Changing a nanobody against an Amycolatopsis acyl carrier protein

The target, acyl carrier protein from Amycolatopsis: MTTPHPQPDLADLVRRTWVRVLGHDRFTDDDFYFSVGGNSLGATRVMAALGREVGTRLPVRMLFDHQTVATLVAALTARLEANAA

The starting nanobody, numbered sequentially like the target: QVKLEESGGGSVQAGGSLRLSCAASGHTSRVARMGWFRQVPGKEREGVARIIIRVRRTWYADSVRDRFTISQDNAKNTVYLQMNSLKLEDTAIYYCTLRYLRDDDDGTIEDVWGQGTQVTVSS

Predicted complex (target, then binder):
Amino acid sequence: MTTPHPQPDLADLVRRTWVRVLGHDRFTDDDFYFSVGGNSLGATRVMAALGREVGTRLPVRMLFDHQTVATLVAALTARLEANAA
Amino acid sequence: QVKLEESGGGSVQAGGSLRLSCAASGHTSRVARMGWFRQVPGKEREGVARIIIRVRRTWYADSVRDRFTISQDNAKNTVYLQMNSLKLEDTAIYYCTLRYLRDDDDGTIEDVWGQGTQVTVSS
Repeated sequence: MTTPHPQPDLADLVRRTWVRVLGHDRFTDDDFYFSVGGNSLGATRVMAALGREVGTRLPVRMLFDHQTVATLVAALTARLEANAA
Repeated sequence: QVKLEESGGGSVQAGGSLRLSCAASGHTSRVARMGWFRQVPGKEREGVARIIIRVRRTWYADSVRDRFTISQDNAKNTVYLQMNSLKLEDTAIYYCTLRYLRDDDDGTIEDVWGQGTQVTVSS
């Protein structure tokens, strides 16, 4: 069975961004960023990179308020649905 | 160094449909969003629809929700605006737009605008 080439979703974008900043992929969507090697400088880098990908500035506080991939994706989804062009 | 090529405008009777196209060329790898604004002369521009290219997340103005659909092709360089159930109020110049944020310290927003395409809806 061949795997299709799916369009990246927001969760995949967040996971890949964490991998790049953390330098490893040993976490699940329910792991806390700061418990898997994240620090404050890395949190700034995560949110800046995500902002570039989605075309709007994202406050670093979002990662402090939503510290897992799953909760950050939910917060981003809500923000992007409210955010105009 | 990004150019936009717009097409698909024109005249249609109320209730009809039009499809706008916008193709980007040049350095497109940093594009975060593509979409449309529209402007009636003498009024402010308003956002119509946009898509976040990387993740295909859409947004629509309330005035066009459920009537207009924005989509992108597999190459991600072209977006389409399908405009159904057109109303007299949809008459405007439609501008394709493209946006990215620079990765510098100030996060400067870079916008590219098309030349505009007239859409005229008549009764």

All structures and binding effects described here are computed predictions, and none has been measured.

With Ile53Asn and Val55Tyr in CDR2, predicted binding worsens sharply relative to the starting design, our first parent. There, Ile53 only grazes target Gln7, while Val55 rests against target Asp9 and Leu13. The variant has no reliable pose. Tyrosine may be too bulky for valine's place, but either change could be responsible.

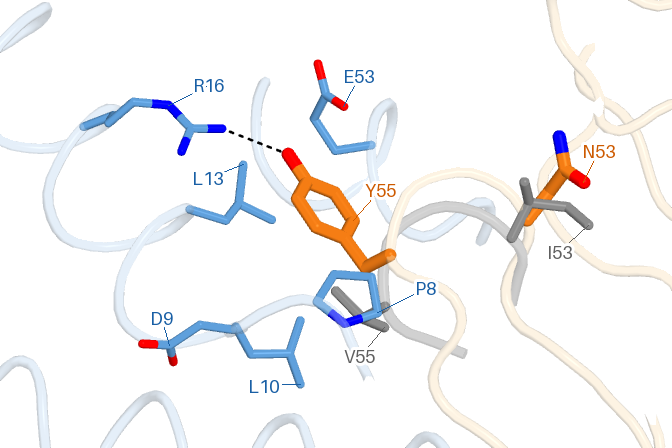
Val55Tyr and Ile53Asn near target Asp9, Leu10 and Leu13, with old side chains in gray, new ones in orange and target residues in blue. In every panel, a dashed line is a polar contact in that particular model; the description keeps to bonds found in a majority of the models.

The Arg54Ile variant probably binds far less strongly than the parent. Arg54, in CDR2, forms a salt bridge with target Glu53. Isoleucine has no charge to offer that carboxylate, and the variant cannot be placed with confidence, suggesting that the charge pair helps anchor the loop.

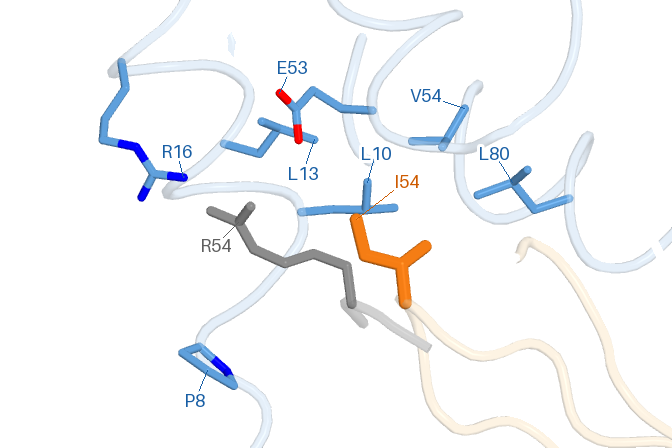
Arg54Ile near target Glu53, Val54 and Leu13.

Pairing Arg50Trp with Trp59Lys in CDR2 brings a large loss in predicted affinity. Arg50 donates hydrogen bonds to the backbone of target Leu80 and Asn83, whereas tryptophan keeps only the contact with target Ala85. Lys59 finds the backbone of target Glu81 and still touches Ala84, but gives up Trp59's contact with Ala85. Binder Arg33 and Arg57 lose hydrogen bonds too, so the disturbance spreads beyond the changed positions.

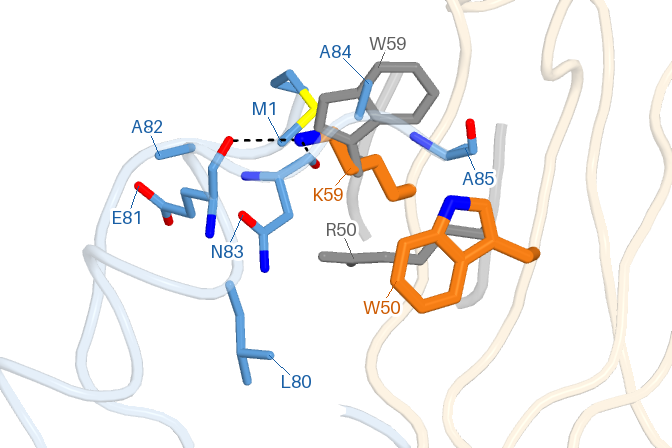
Trp59Lys and Arg50Trp near target Leu80, Glu81, Asn83, Ala84 and Ala85.

When you put Arg33His into CDR1, modelled affinity falls steeply. Arg33 hydrogen-bonds to target Asn83 and to the backbone of Val54, Gly55 and Ala84. The histidine variant yields no trustworthy pose, perhaps because a short, rigid ring cannot bring a donor to the target backbone as a flexible side chain can.

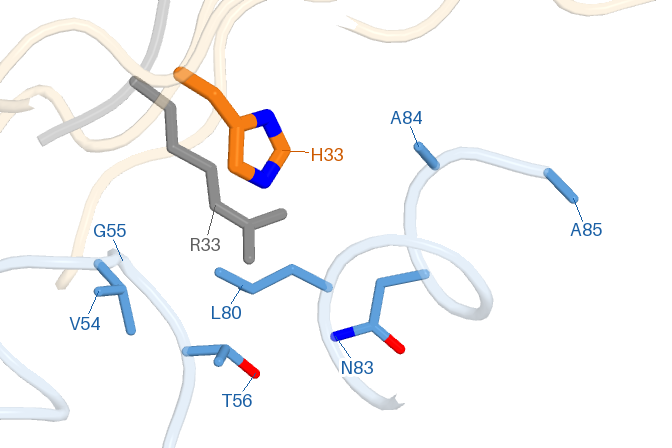
Arg33His near target Val54, Gly55, Asn83 and Ala84.

If Ala32Leu and Arg33Thr are introduced into CDR1, binding is expected to weaken greatly. Ala32 lies lightly against target residues Arg52 to Gly55, where a helix gives way to a loop. Leucine may crowd that turn, and threonine may be too short to make Arg33's hydrogen bonds. With no dependable pose, both explanations remain open.

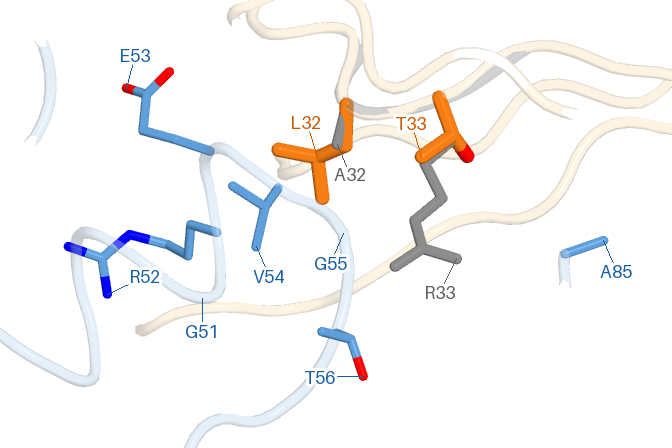
Arg33Thr and Ala32Leu, overlaid on the parent's pose, near target Arg52, Glu53, Val54 and Gly55.

The takeaway for Arg50Tyr is that predicted binding deteriorates. Tyrosine merely brushes target Leu80, Asn83 and Ala85, without arginine's backbone hydrogen bonds, and binder Arg33 loses its bond to target Asn83. Carbonyls at the end of a helix generally welcome a positively charged donor, which may explain why neither aromatic residue has replaced Arg50 well.

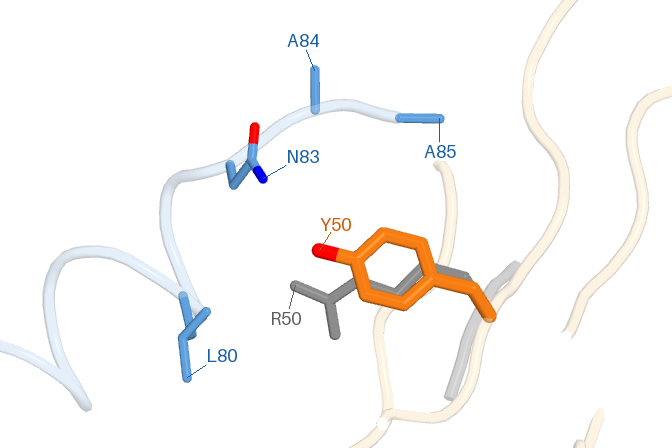
Arg50Tyr near target Leu80, Asn83, Ala84 and Ala85.

Predicted binding with Arg57Trp in CDR2 and Thr108Leu in CDR3 improves. Binder Arg57 lies against target Leu10 and hydrogen-bonds to Thr77; tryptophan instead settles on target Leu80, a plausible partner for a broad nonpolar ring. Position 108 has no consistent target contact before or after. Binder Arg50 gains a hydrogen bond to the backbone of target Ala84, and the Ile53 backbone bonds to target Gln7, although binder Arg33 loses its bonds to target Gly55 and Asn83. The contacts point toward Trp57, but the changes are not tested separately. Both carry forward in the new parent.

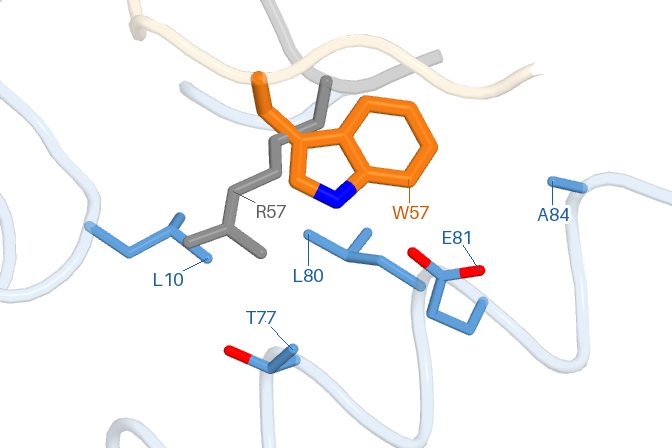
Arg57Trp near target Leu10, Thr77 and Leu80.

The Trp59Arg variant is likely to bind much less strongly than this parent. Trp59 covers target Ala84 and Ala85, and with arginine there is no convincing pose. These small nonpolar residues seem to suit a flat ring better than a flexible, charged chain.

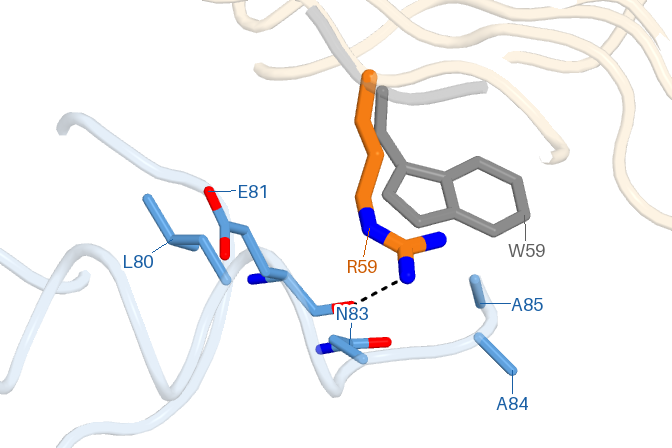
Trp59Arg near target Glu81, Ala84 and Ala85.

For Trp59Leu, the prediction is a large loss in affinity. Leucine contacts target Glu81 instead of the alanines, and the binder shifts. Some new contacts form, but binder Ile53 and Arg56 lose hold of target Gln7. Hydrophobicity alone appears insufficient at position 59, where tryptophan's size and shape probably matter.

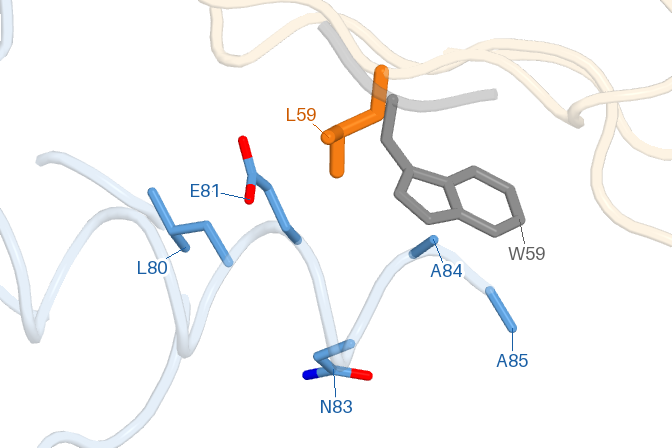
Trp59Leu near target Glu81, Ala84 and Ala85.

Put Gly107Pro into CDR3, and computed affinity holds about level. Both residues only skim target Arg57. Elsewhere, binder Trp57 picks up target Glu81 while Val55 loses target Leu13. The loop apparently tolerates a stiffer backbone here without benefiting, and the parent stays.

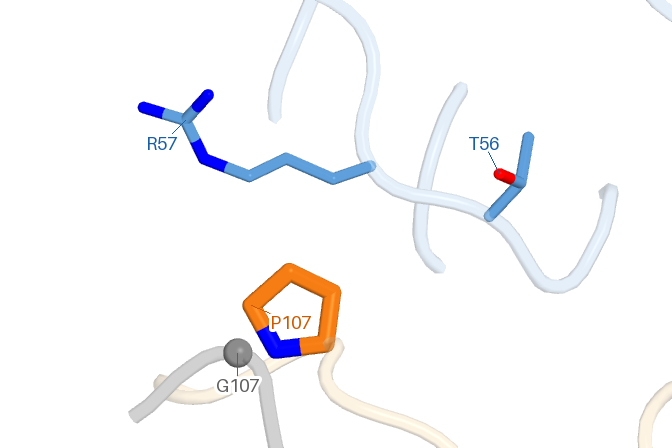
Gly107Pro near target Thr56 and Arg57.

If Ala32His is introduced, binding is predicted to weaken. Histidine makes more contact than alanine, hydrogen-bonding to the backbone of target Arg52 and leaning on Gly55. However, binder Val55 and Arg56 lose their packing against target Leu13 and Gln7. A larger residue here may nudge CDR2 out of position, so a new hydrogen bond need not be a net gain.

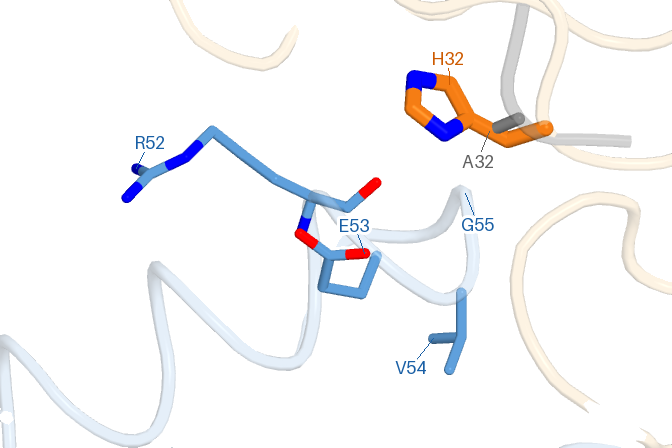
Ala32His near target Arg52, Glu53, Val54 and Gly55.

For Arg33Gln, the takeaway is that modelled binding improves. In this parent, Arg33 hydrogen-bonds only to the backbone of target Val54, while resting on Gly55. Glutamine keeps that bond with a neutral, flexible side chain, which may reach where histidine and threonine could not while costing less than arginine to bury. Binder Trp57 gains target Glu81, but Arg50, Val55 and Arg56 each lose some contact, so the contacts do not fully explain the gain. This variant becomes the parent.

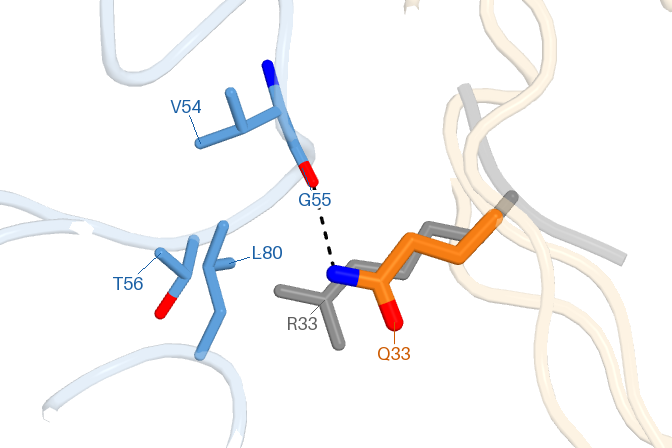
Arg33Gln near target Val54, Gly55 and Thr56.

Predicted binding with Ile53Val and Gly107Tyr holds roughly steady. Binder position 53 bonds to target Gln7 through its backbone, which valine does just as isoleucine did. Tyr107 lies against target Arg57, where glycine hardly reached, but the pair brings no clear benefit and is not kept.

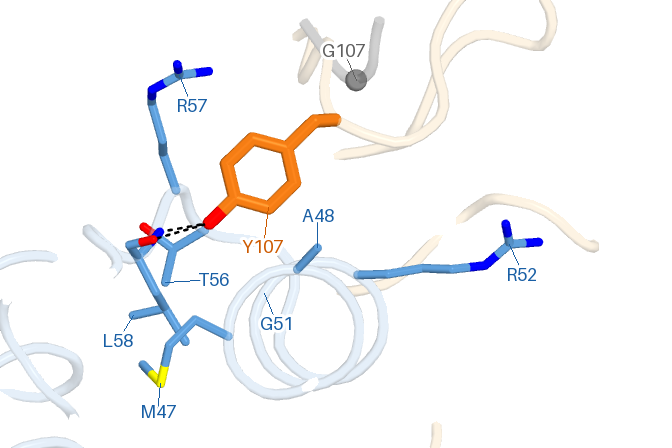
Gly107Tyr near target Gly51, Thr56 and Arg57.

The variant combining Arg56Thr and Trp57Leu in CDR2 probably binds far less strongly. Arg56 hydrogen-bonds to the backbone of target Gln7 and Pro8 and forms a salt bridge with Asp9, while threonine makes no lasting contact. Binder Trp57 spans target Leu10, Leu80 and Glu81, but leucine reaches only Leu80. The pose shifts, and binder Ile53 releases target Gln7. Losing the charge and shrinking the nonpolar surface could both contribute.

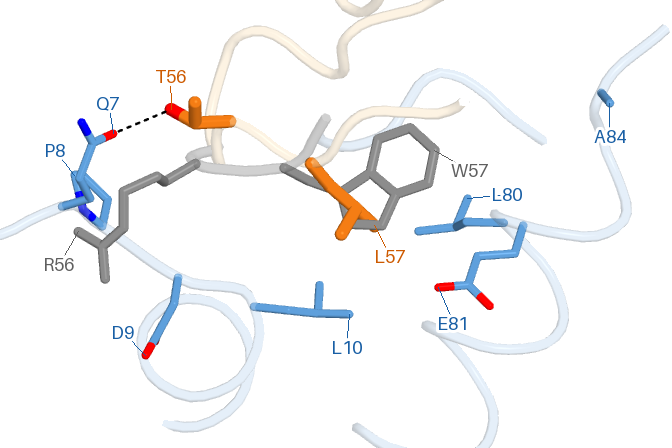
Arg56Thr and Trp57Leu near target Gln7, Asp9, Leu10 and Leu80.

Leu101Ser with Asp111Ile, both in CDR3, gives a gain in predicted affinity. Serine touches target Arg52 as leucine did, and position 111 has no persistent target contact in either form. The gains lie elsewhere: binder Arg99 packs against target Gly55, and framework Gly47 forms a backbone hydrogen bond with target Ala85, though binder Trp57 leaves target Glu81. The loop may sit more comfortably, but neither change can be credited alone. Both pass into the new parent.

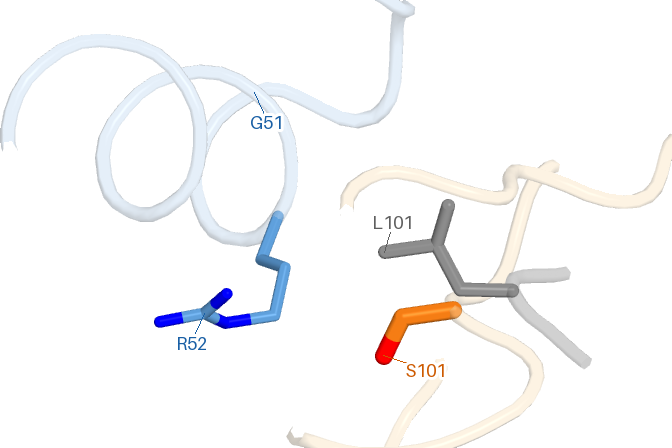
Leu101Ser near target Gly51 and Arg52.

When you add Ala32Tyr and Ser101Gln, expected affinity falls. Tyrosine presses against target Arg52, Glu53 and Gly55, while glutamine retains serine's contact with Arg52. Meanwhile, binder Arg54 loses its salt bridge with target Glu53, and Arg99 loses its packing on target Gly55. This fits the idea that bulk at position 32 displaces more useful interactions, although Gln101 may share the responsibility.

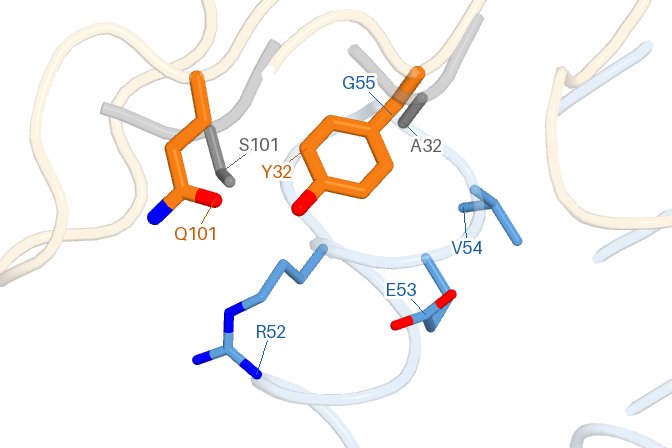
Ala32Tyr and Ser101Gln near target Arg52, Glu53 and Gly55.

If Asp104Ser is introduced into CDR3, predicted binding stays about the same. The hydrogen bond to target Arg52 comes from the binder's backbone and survives the change, with serine adding some packing. The negative charge seems dispensable, but the parent keeps its aspartate.

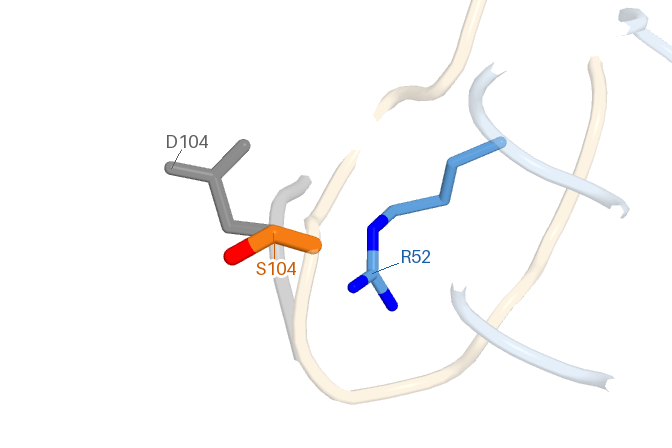
Asp104Ser beside target Arg52.

With Trp57Phe and Gly107Ala, computed binding deteriorates. Phenylalanine retains target Leu10 and Leu80 and adds Glu81, while Ala107 meets target Ala48 and Gly51. Yet binder Gly47 and Trp59 both lose contact with target Ala85. Since position 107 has accepted proline and tyrosine, the smaller ring at 57 is the likelier cause, though this variant does not isolate it.

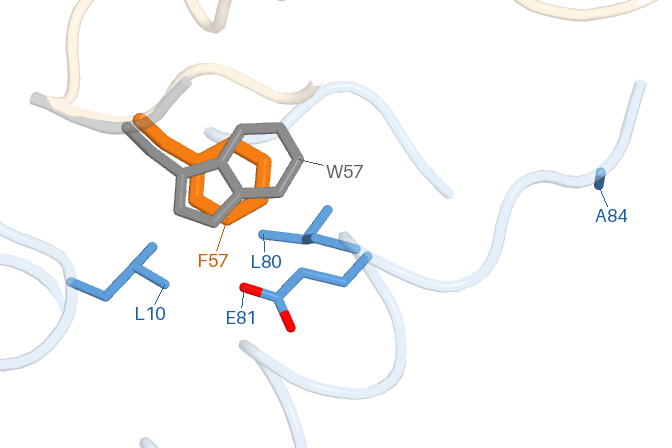
Trp57Phe near target Leu10, Leu80 and Glu81.

Predicted binding with Gly107Lys and Leu108Tyr worsens greatly. Lysine, like glycine, scarcely touches target Arg57, and position 108 still has no steady partner. Farther away, binder Arg56 loses its packing and salt bridge with target Asp9. Repulsion between the lysine and target Arg57 is possible, as is an altered CDR3 shape, but the local contacts do not explain so large a loss.

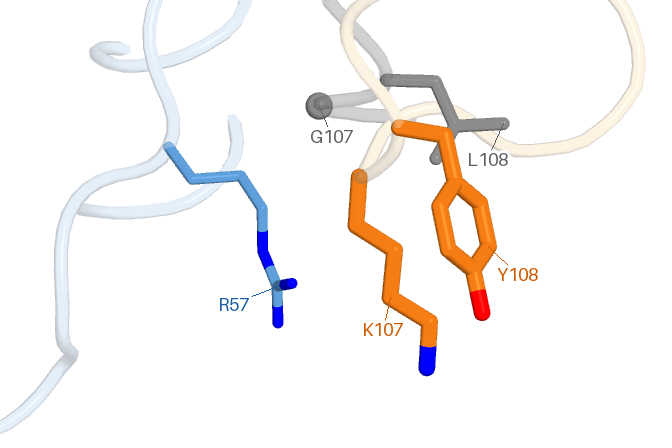
Gly107Lys and Leu108Tyr near target Arg57.

The best design is the parent carrying Arg33Gln, Arg57Trp, Leu101Ser, Thr108Leu and Asp111Ile. It has a confidently modelled interface and is predicted to bind far better than the starting nanobody.

Its sequence: QVKLEESGGGSVQAGGSLRLSCAASGHTSRVAQMGWFRQVPGKEREGVARIIIRVRWTWYADSVRDRFTISQDNAKNTVYLQMNSLKLEDTAIYYCTLRYSRDDDDGLIEIVWGQGTQVTVSS

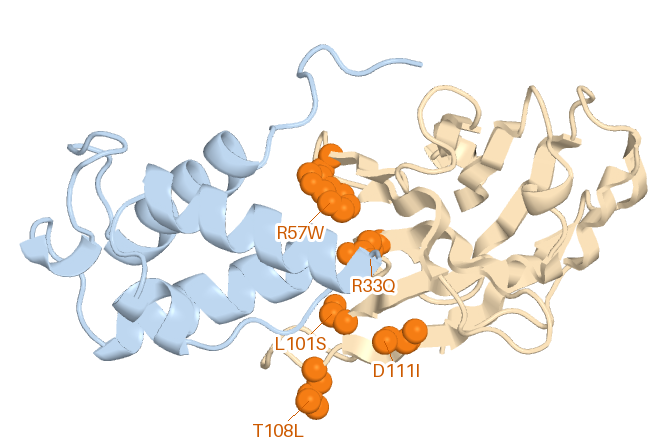
The whole final complex, with the target in pale blue, the binder in pale orange and side chains that differ from the start as orange spheres.

Against this target, the predictions favor an interface carried largely by CDR2. Binder Arg54 and Arg56 supply positive charges for target Glu53 and Asp9. Compact nonpolar side chains sit alongside them, with Ile52 against target Val54 and Leu80, and Val55 against target Asp9 and Leu10. Tryptophan is preferred at binder position 57, over target Leu10 and Leu80, and at 59, over target Glu81, Ala84 and Ala85. Position 50 fares better with arginine than with the aromatic residues tried.

Around the target's turn from Arg52 to Gly55, the predictions favor a small alanine at binder position 32 and a flexible hydrogen-bond donor, best of all glutamine, at 33. Binder Arg99 bonds to the backbone of target Gly55, and Ser101 sits against target Arg52. Leu108 and Ile111 belong to favored variants, but their own contributions are unresolved. Positions 104 and 107 allow some variety, although lysine at 107 paired with tyrosine at 108 fares badly. The models argue against enlarging position 32, shrinking the tryptophans, or gaining local contacts at the expense of the CDR2 salt bridges.